# Designing a minibinder against a DUF4351 domain protein

The target is a DUF4351 domain-containing protein from Chroococcales.

Target sequence: MRTFYPMSNHLQYQRLSQSQQEKMSALSDALSSVLNYGEEGLLIAIQILNNEKGQMRLSAYDLLWEKLDDIGKKKLIKLLLKS

Starting binder sequence: EIKRLEKEAERLEKSGDEEELEELMEEVKRRLKRKSFELIDIKKEIRENGDSKELRKKKKKIKKDFKEFVKAADKIMKRIKKALKKLQ

Predicted starting complex, target first:
Amino acid sequence: MRTFYPMSNHLQYQRLSQSQQEKMSALSDALSSVLNYGEEGLLIAIQILNNEKGQMRLSAYDLLWEKLDDIGKKKLIKLLLKS
Amino acid sequence: EIKRLEKEAERLEKSGDEEELEELMEEVKRRLKRKSFELIDIKKEIRENGDSKELRKKKKKIKKDFKEFVKAADKIMKRIKKALKKLQ
């Protein structure tokens, strides 16, 4: 579970070990970076969710969701529904 | 689940209980997250274990459930946000 985000996301980091907090920060930075690249960036973000496990993947999803505007959220849902 | 959430949103919109409205909003978000991972996980299972008729049926059910919930969640979240704004 990922910065420099709304206070709710920061409080979530407080439950993690120092190593996990650093991994969360790196994931948050990676998500911010890939989201600059439109649909391809969003596909990479989905791969990040696919590869994470446990609490880390739940937090990565929350970070992704909070970084996306309404249009991005709709695109995420559409990509998830794509077979 | 959708009917319960819709009824709760309607009730809380009328009662104006800000804390319960916020709690309902968080519940809707949590359920959408779980359904998103159900879809991610069934796709991964098919990719890793092979495509079967059983897994295709499970995926179809998960996709249908996800689509239905997304539509309901969007409507419910809009109701909750409108109610919270009115209270502030």
């Amino acid at each position: 579970m990922r910065t420099f985000y709304p206070m709710s996301n920061h409080l979530q980091y407080q439950r993690l070990s120092q190593s996990q907090q650093e991994k969360m920060s790196a994931l948050s930075d990676a998500l911010s970076s890939v989201l600059n690249y439109g649909e391809e960036g969003l596909l990479i973000a989905i791969q990040i969710l696919n590869n994470e496990k446990g609490q880390m993947r739940l937090s990565a999803y929350d970070l992704l969701w909070e970084k996306l505007d309404d249009i991005g959220k709709k695109k995420l849902i559409k990509l998830l529904l794509k077979s | 689940e959708i009917k319960r959430l819709e009824k709760e949103a309607e009730r809380l919109e009328k009662s104006g209980d800000e804390e319960e409205l916020e709690e309902l909003m968080e519940e809707v978000k949590r359920r959408l997250k779980r359904k998103s991972f159900e879809l991610i996980d069934i796709k991964k299972e098919i990719r890793e274990n092979g495509d079967s008729k059983e897994l295709r049926k499970k995926k179809k059910k998960i996709k249908k459930d996800f689509k239905e919930f997304v539509k309901a969640a969007d409507k419910i979240m809009k109701r909750i946000k409108k109610a919270l704004k009115k209270l502030q």

All structures and binding outcomes here are computed predictions, with no experiments behind them.

## 1. L32H+K67L

I need a binder at least as good as the parent sequence, the best design so far. Does L32H+K67L clear that bar?

Yes, it is predicted to match it. In binder helix 2, Leu32 packs against the target's Trp65; histidine keeps that contact, reaches target Ile77 and hydrogen-bonds to target Tyr61. In helix 3, Leu67 rests on target Leu81 just as lysine does. The added contacts bring no clear benefit, so the parent sequence stays.

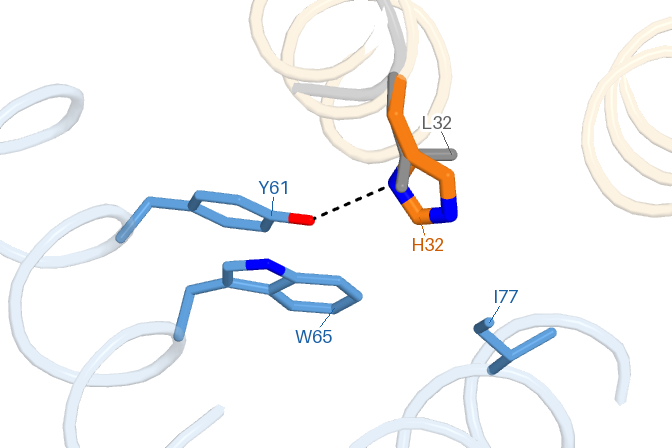
L32H beside target Tyr61, Trp65 and Ile77, with the old side chain gray, the new one orange and target residues blue. Here and below, any dashes link polar atoms that lie close in one sampled model; the text goes by what most predictions agree on, which may be fewer bonds.

## 2. L32W+K63D

Is L32W+K63D worth synthesizing for tighter binding?

No, it is predicted to bind far worse. In the parent sequence, Leu32 meets target Trp65, while Lys63 in helix 3 lies against target Leu81 and hydrogen-bonds to its backbone. The variant cannot be placed reliably on the target, so its contacts are unknown. Tryptophan may be too bulky, and aspartate cannot donate lysine's hydrogen bond, but neither change is tested alone.

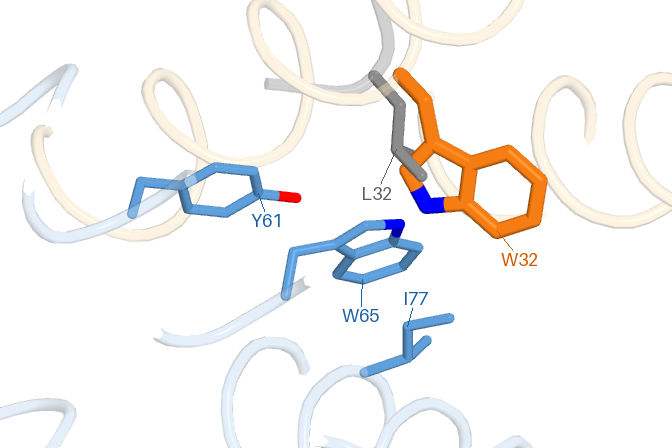
L32W with target Tyr61, Trp65 and Ile77.

## 3. D41E

Is D41E bad news for binding?

No, the prediction is good news. Asp41, in binder helix 2, forms a salt bridge with target Arg57. Glutamate keeps the bridge and also packs against the arginine, probably thanks to its extra methylene. Nearby contacts shift, with binder Lys43 settling onto target Leu80 and binder Leu39 leaving target Leu81. D41E is carried forward.

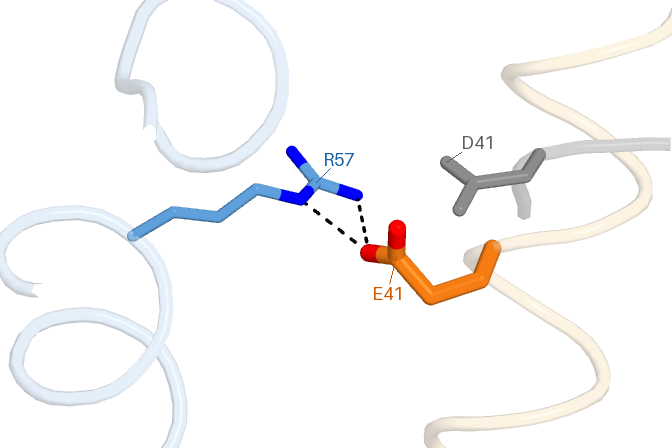
D41E with target Arg57.

## 4. K43Q

Does K43Q cost us anything in binding?

Yes, predicted binding weakens. From binder helix 2, Lys43 packs on target Leu80 and hydrogen-bonds to both its backbone and the target's terminal Ser83. Glutamine only grazes these residues. Lysine's length and positive charge likely suit the exposed oxygen atoms at the end of the target's helix.

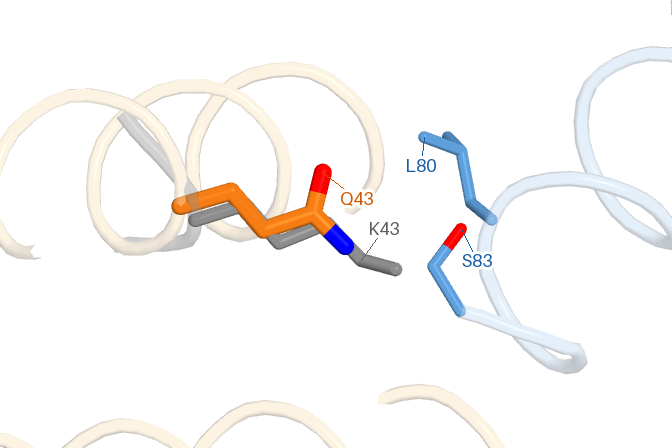
K43Q with target Leu80 and Ser83.

## 5. F37W

Does F37W at least equal the parent sequence?

Yes, the two are predicted to be about level. Phe37, in binder helix 2, lies against target Leu58 and Tyr61. Tryptophan keeps both and extends to target Arg57, while binder Lys43 loses its packing on target Leu80. The site appears to accept a larger ring without rewarding it, and Phe37 stays.

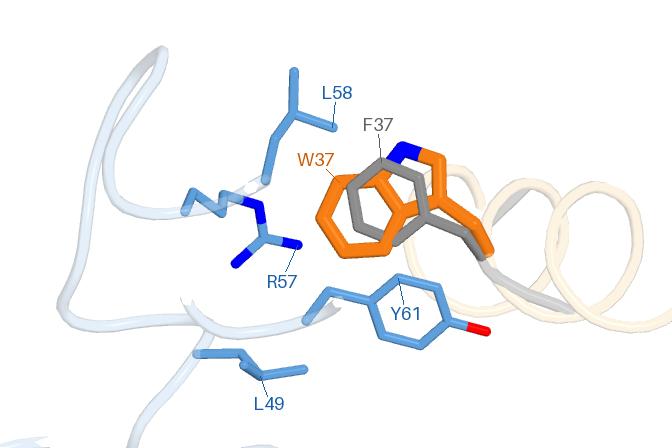
F37W with target Leu49, Arg57, Leu58 and Tyr61.

## 6. I40V

If tighter binding is the goal, is I40V worth making?

No, it is expected to bind worse. Ile40, in binder helix 2, touches target Tyr61 and Leu80. Valine touches the same residues, though binder Val70 loses contact with target Ile77. Being one carbon smaller, valine plausibly fills this hydrophobic site less completely.

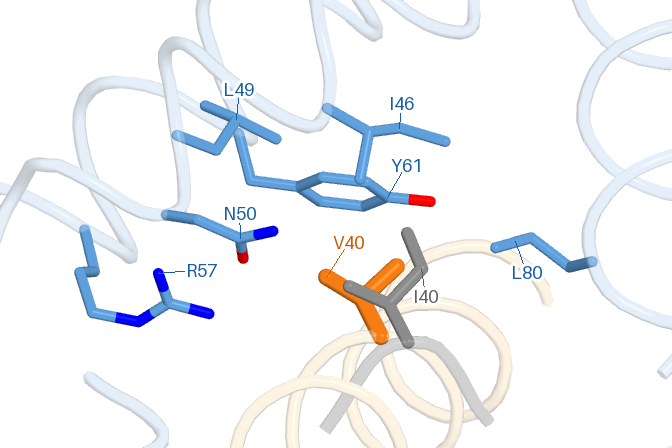
I40V with target Ile46, Leu49, Asn50, Arg57, Tyr61 and Leu80.

## 7. S52D+F66L

Would S52D+F66L be bad news for the binder?

No, it is predicted to be neither good nor bad. Binder position 52 sits in a loop and makes no lasting target contact as serine or aspartate. In helix 3, Phe66 packs against target Ile77, Leu80 and Leu81, and leucine gives up Leu80. Other contacts rearrange, including a new salt bridge from binder Lys29 to target Asp70. Neither change is kept.

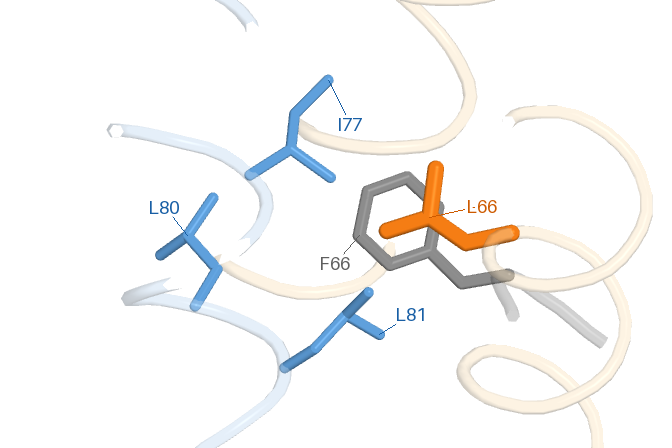
F66L, in the S52D+F66L variant, with target Ile77, Leu80 and Leu81.

## 8. F66L

Does F66L alone cost any binding?

No, predicted binding holds. Leu66 again keeps target Ile77 and Leu81 while losing Leu80. Binder Ser36 and Leu39 pick up target Ile77 and Leu81, respectively, but binder Lys43, Lys44 and Val70 lose packing. These shifts seem to cancel, and the similar outcome with S52D suggests that the loop change matters little. The parent sequence stands.

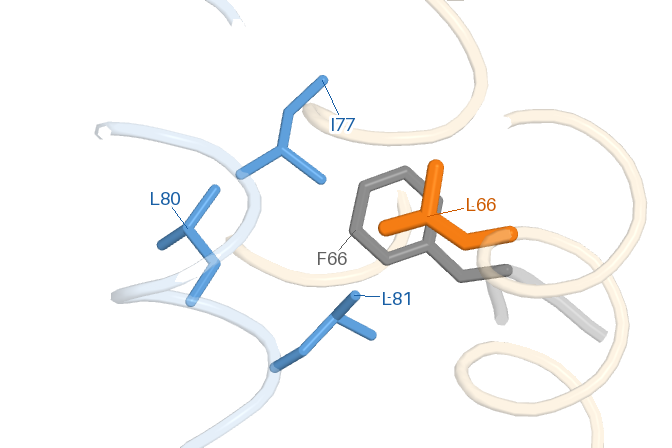
F66L with target Ile77, Leu80 and Leu81.

## 9. K29W+I40F

The bar is still the D41E design. Does K29W+I40F clear it?

Yes, and it is predicted to surpass it. Both changes lie in binder helix 2. Lys29 hardly reaches target Trp65, whereas tryptophan packs against the target's Trp65, Asp70, Lys73 and Lys74. Phe40 keeps isoleucine's contacts with target Tyr61 and Leu80 and adds Leu49, Asn50 and Arg57.

The rings probably bury more surface, including the carbon stretches of charged side chains. A benefit from Phe40 would fit the setback with the smaller valine, but the credit cannot be divided. Both changes join D41E in the parent sequence.

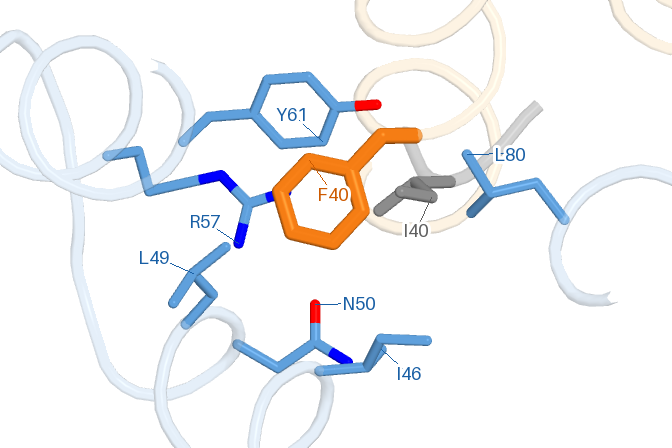
I40F with target Ile46, Leu49, Asn50, Arg57, Tyr61 and Leu80.

## 10. S36L+K67V

Is S36L+K67V worth synthesizing to tighten binding?

No, the prediction is weaker binding. Ser36, in binder helix 2, hydrogen-bonds to target Tyr61. Leucine trades that bond for packing on target Leu76, Ile77 and Leu80, and binder Phe40 loses Tyr61 too. In helix 3, Val67 scarcely reaches target Leu81, on which lysine rests. Crowding at position 36, the lost hydrogen bond or the shorter side chain at 67 could each contribute.

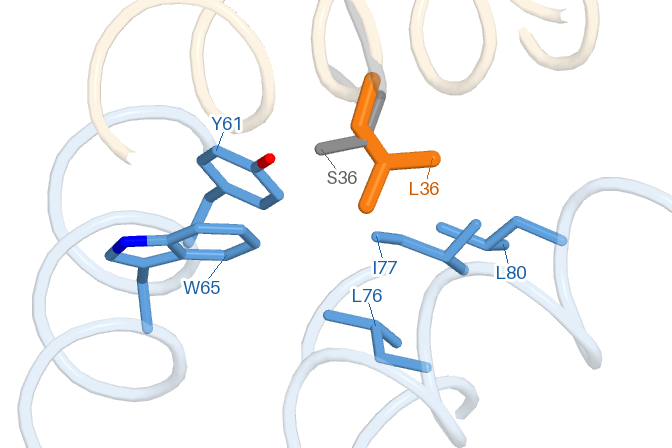
S36L with target Tyr61, Trp65, Leu76, Ile77 and Leu80.

## 11. R34E

May I ask whether R34E is bad news for binding?

It is predicted to make little difference. Arg34, in binder helix 2, only brushes target Thr3, and glutamate finds no consistent partner. The position is probably too peripheral for a charge reversal to matter. The change is not kept.

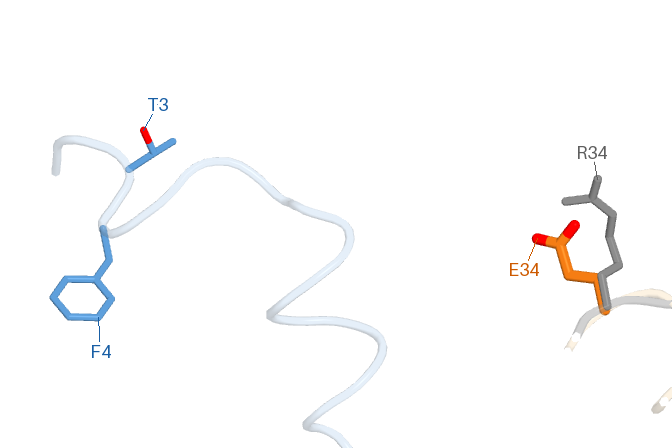
R34E with target Thr3 and Phe4.

## 12. F66L

With Trp29 and Phe40 in place, does F66L cost us anything?

No, it gains predicted binding. In this parent sequence, Phe66 already lacks the contact with target Leu80, so leucine preserves what remains, Ile77 and Leu81. Binder Lys33, Ser36 and Phe37 gain packing on target Tyr61, Ile77 and Arg57, respectively, though Lys33 packs less against target Asp62.

The smaller side chain may let helix 2 settle more closely now that it carries the new rings. A change that is neutral in one background can thus help in another. F66L is carried forward.

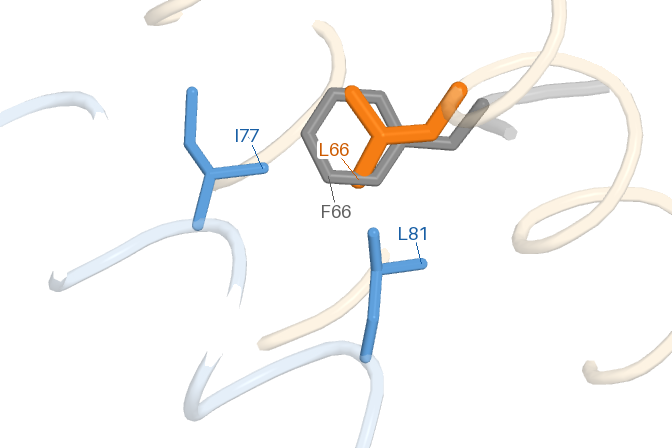
F66L with target Ile77 and Leu81.

## 13. F37R

I need to match the updated parent sequence or beat it. Does F37R manage that?

No, it is predicted to fall short. Binder Phe37 packs on target Arg57, Leu58 and Tyr61. Arginine keeps the latter two and forms a salt bridge with target Asp62, but both it and binder Glu41 lose packing on Arg57. Since tryptophan is tolerated here, the site seems to prefer an aromatic face to a positive charge beside the target's arginine.

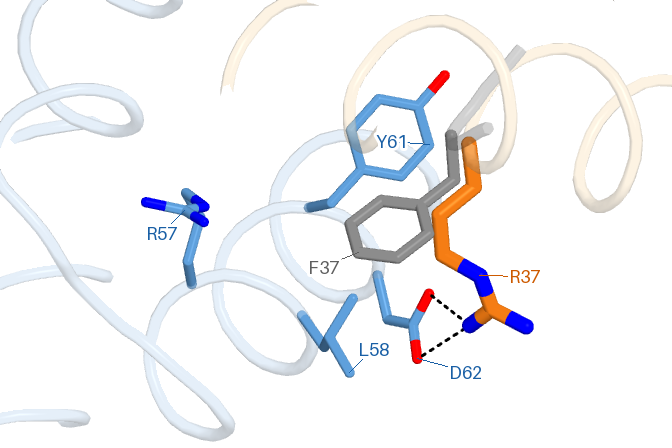
F37R with target Arg57, Leu58, Tyr61 and Asp62.

## 14. K44Y+R47M

Would K44Y+R47M be worth making for a tighter binder?

Probably not, as predicted binding looks unchanged. Lys44 and Arg47, in binder helix 2, both put positive charge near target Arg57, and the variant removes it. Tyr44 keeps lysine's packing on Arg57, adds target Asn50 and hydrogen-bonds to target Lys53. Met47, however, gives up arginine's hydrogen bond and most of its contact with Asn50. The gains and losses may offset each other, and the parent sequence stays.

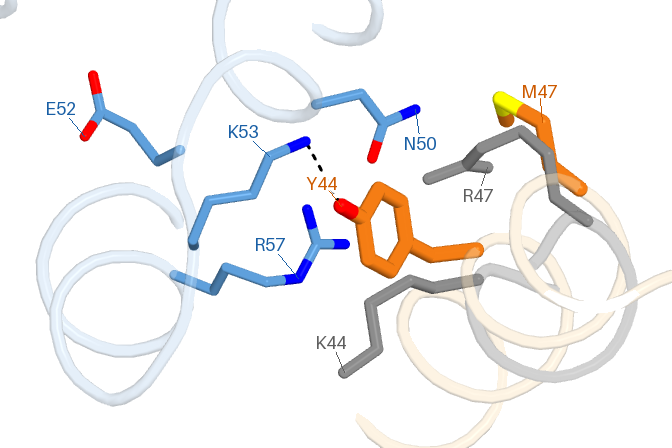
K44Y+R47M with target Asn50, Glu52, Lys53 and Arg57.

## 15. K33M+R47L

Is K33M+R47L bad news for the interface?

No, the predicted effect is about neutral. Lys33, in binder helix 2, packs on target Tyr61 and Trp65 and forms a salt bridge with target Asp62. Methionine touches all of them but cannot make the bridge. Leu47 loses arginine's hold on target Asn50, whose backbone now accepts a hydrogen bond from binder Lys44. Neither original charge appears essential, and neither change is adopted.

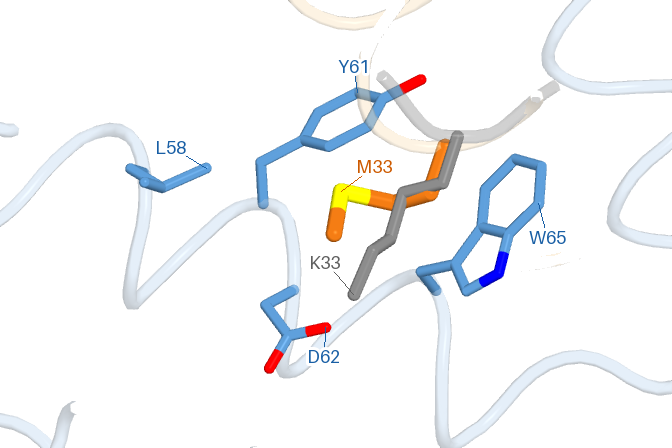
K33M with target Leu58, Tyr61, Asp62 and Trp65.

## 16. K33A

Does K33A cost any binding to the target?

No, binding is predicted to hold. Alanine keeps only the contact with target Trp65, losing lysine's packing on Tyr61 and its salt bridge to Asp62. Binder Arg34 takes over that bridge, which may explain why so much side chain can go. The parent sequence is retained.

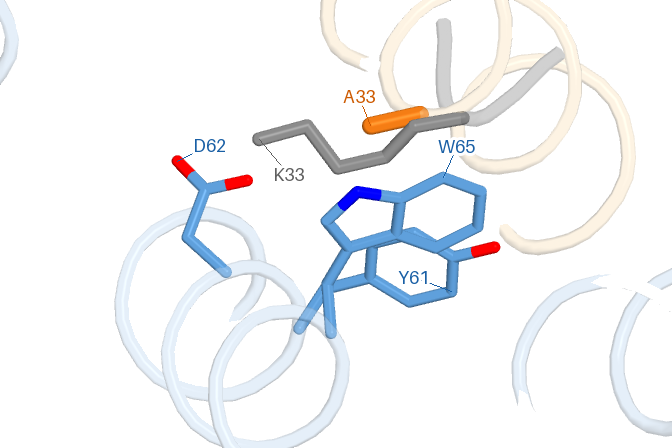
K33A with target Tyr61, Asp62 and Trp65.

## The best design

The best design is variant 12, carrying K29W+I40F+D41E+F66L. It is predicted to bind far better than the starting sequence, with a confidently modelled interface.

Best binder sequence: EIKRLEKEAERLEKSGDEEELEELMEEVWRRLKRKSFELFEIKKEIRENGDSKELRKKKKKIKKDLKEFVKAADKIMKRIKKALKKLQ

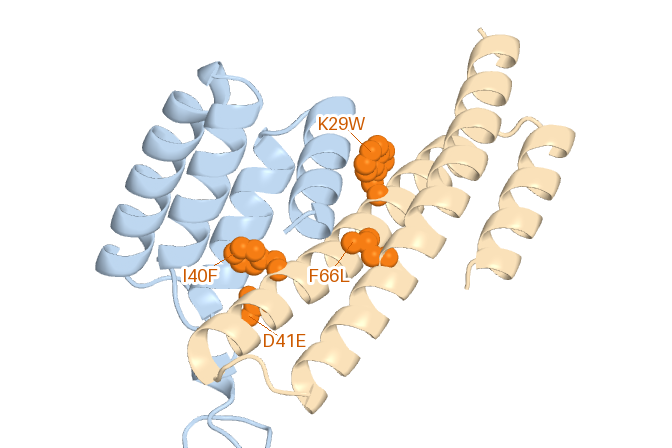
The whole complex, with the target pale blue, the binder pale orange and side chains that differ from the start as orange spheres.

## What this target wants from a binder

The predictions favor broad hydrophobic coverage from binder helix 2. Trp29 covers the target's Trp65 region, and Phe40 spans target Leu49, Tyr61 and Leu80, although these rings are only tested as a pair. Position 37 suits an aromatic side chain against target Leu58 and Tyr61. Binder Leu32 and Leu39 add packing, and in helix 3, leucine at 66 is preferred against target Ile77 and Leu81 once Trp29 and Phe40 are present.

Among polar residues, the predictions favor glutamate at 41 for target Arg57 and lysine at 43 for target Leu80 and Ser83. Binder Ser36 and Lys63 also supply hydrogen bonds, to target Tyr61 and the Leu81 backbone, though their value is not isolated. Binder positions 33, 34, 44, 47 and 52 tolerate the changes tried.

The predictions argue against shrinking position 40 to valine, putting arginine at 37 or replacing Lys43 with glutamine. They also disfavor S36L+K67V and, most strongly, L32W+K63D.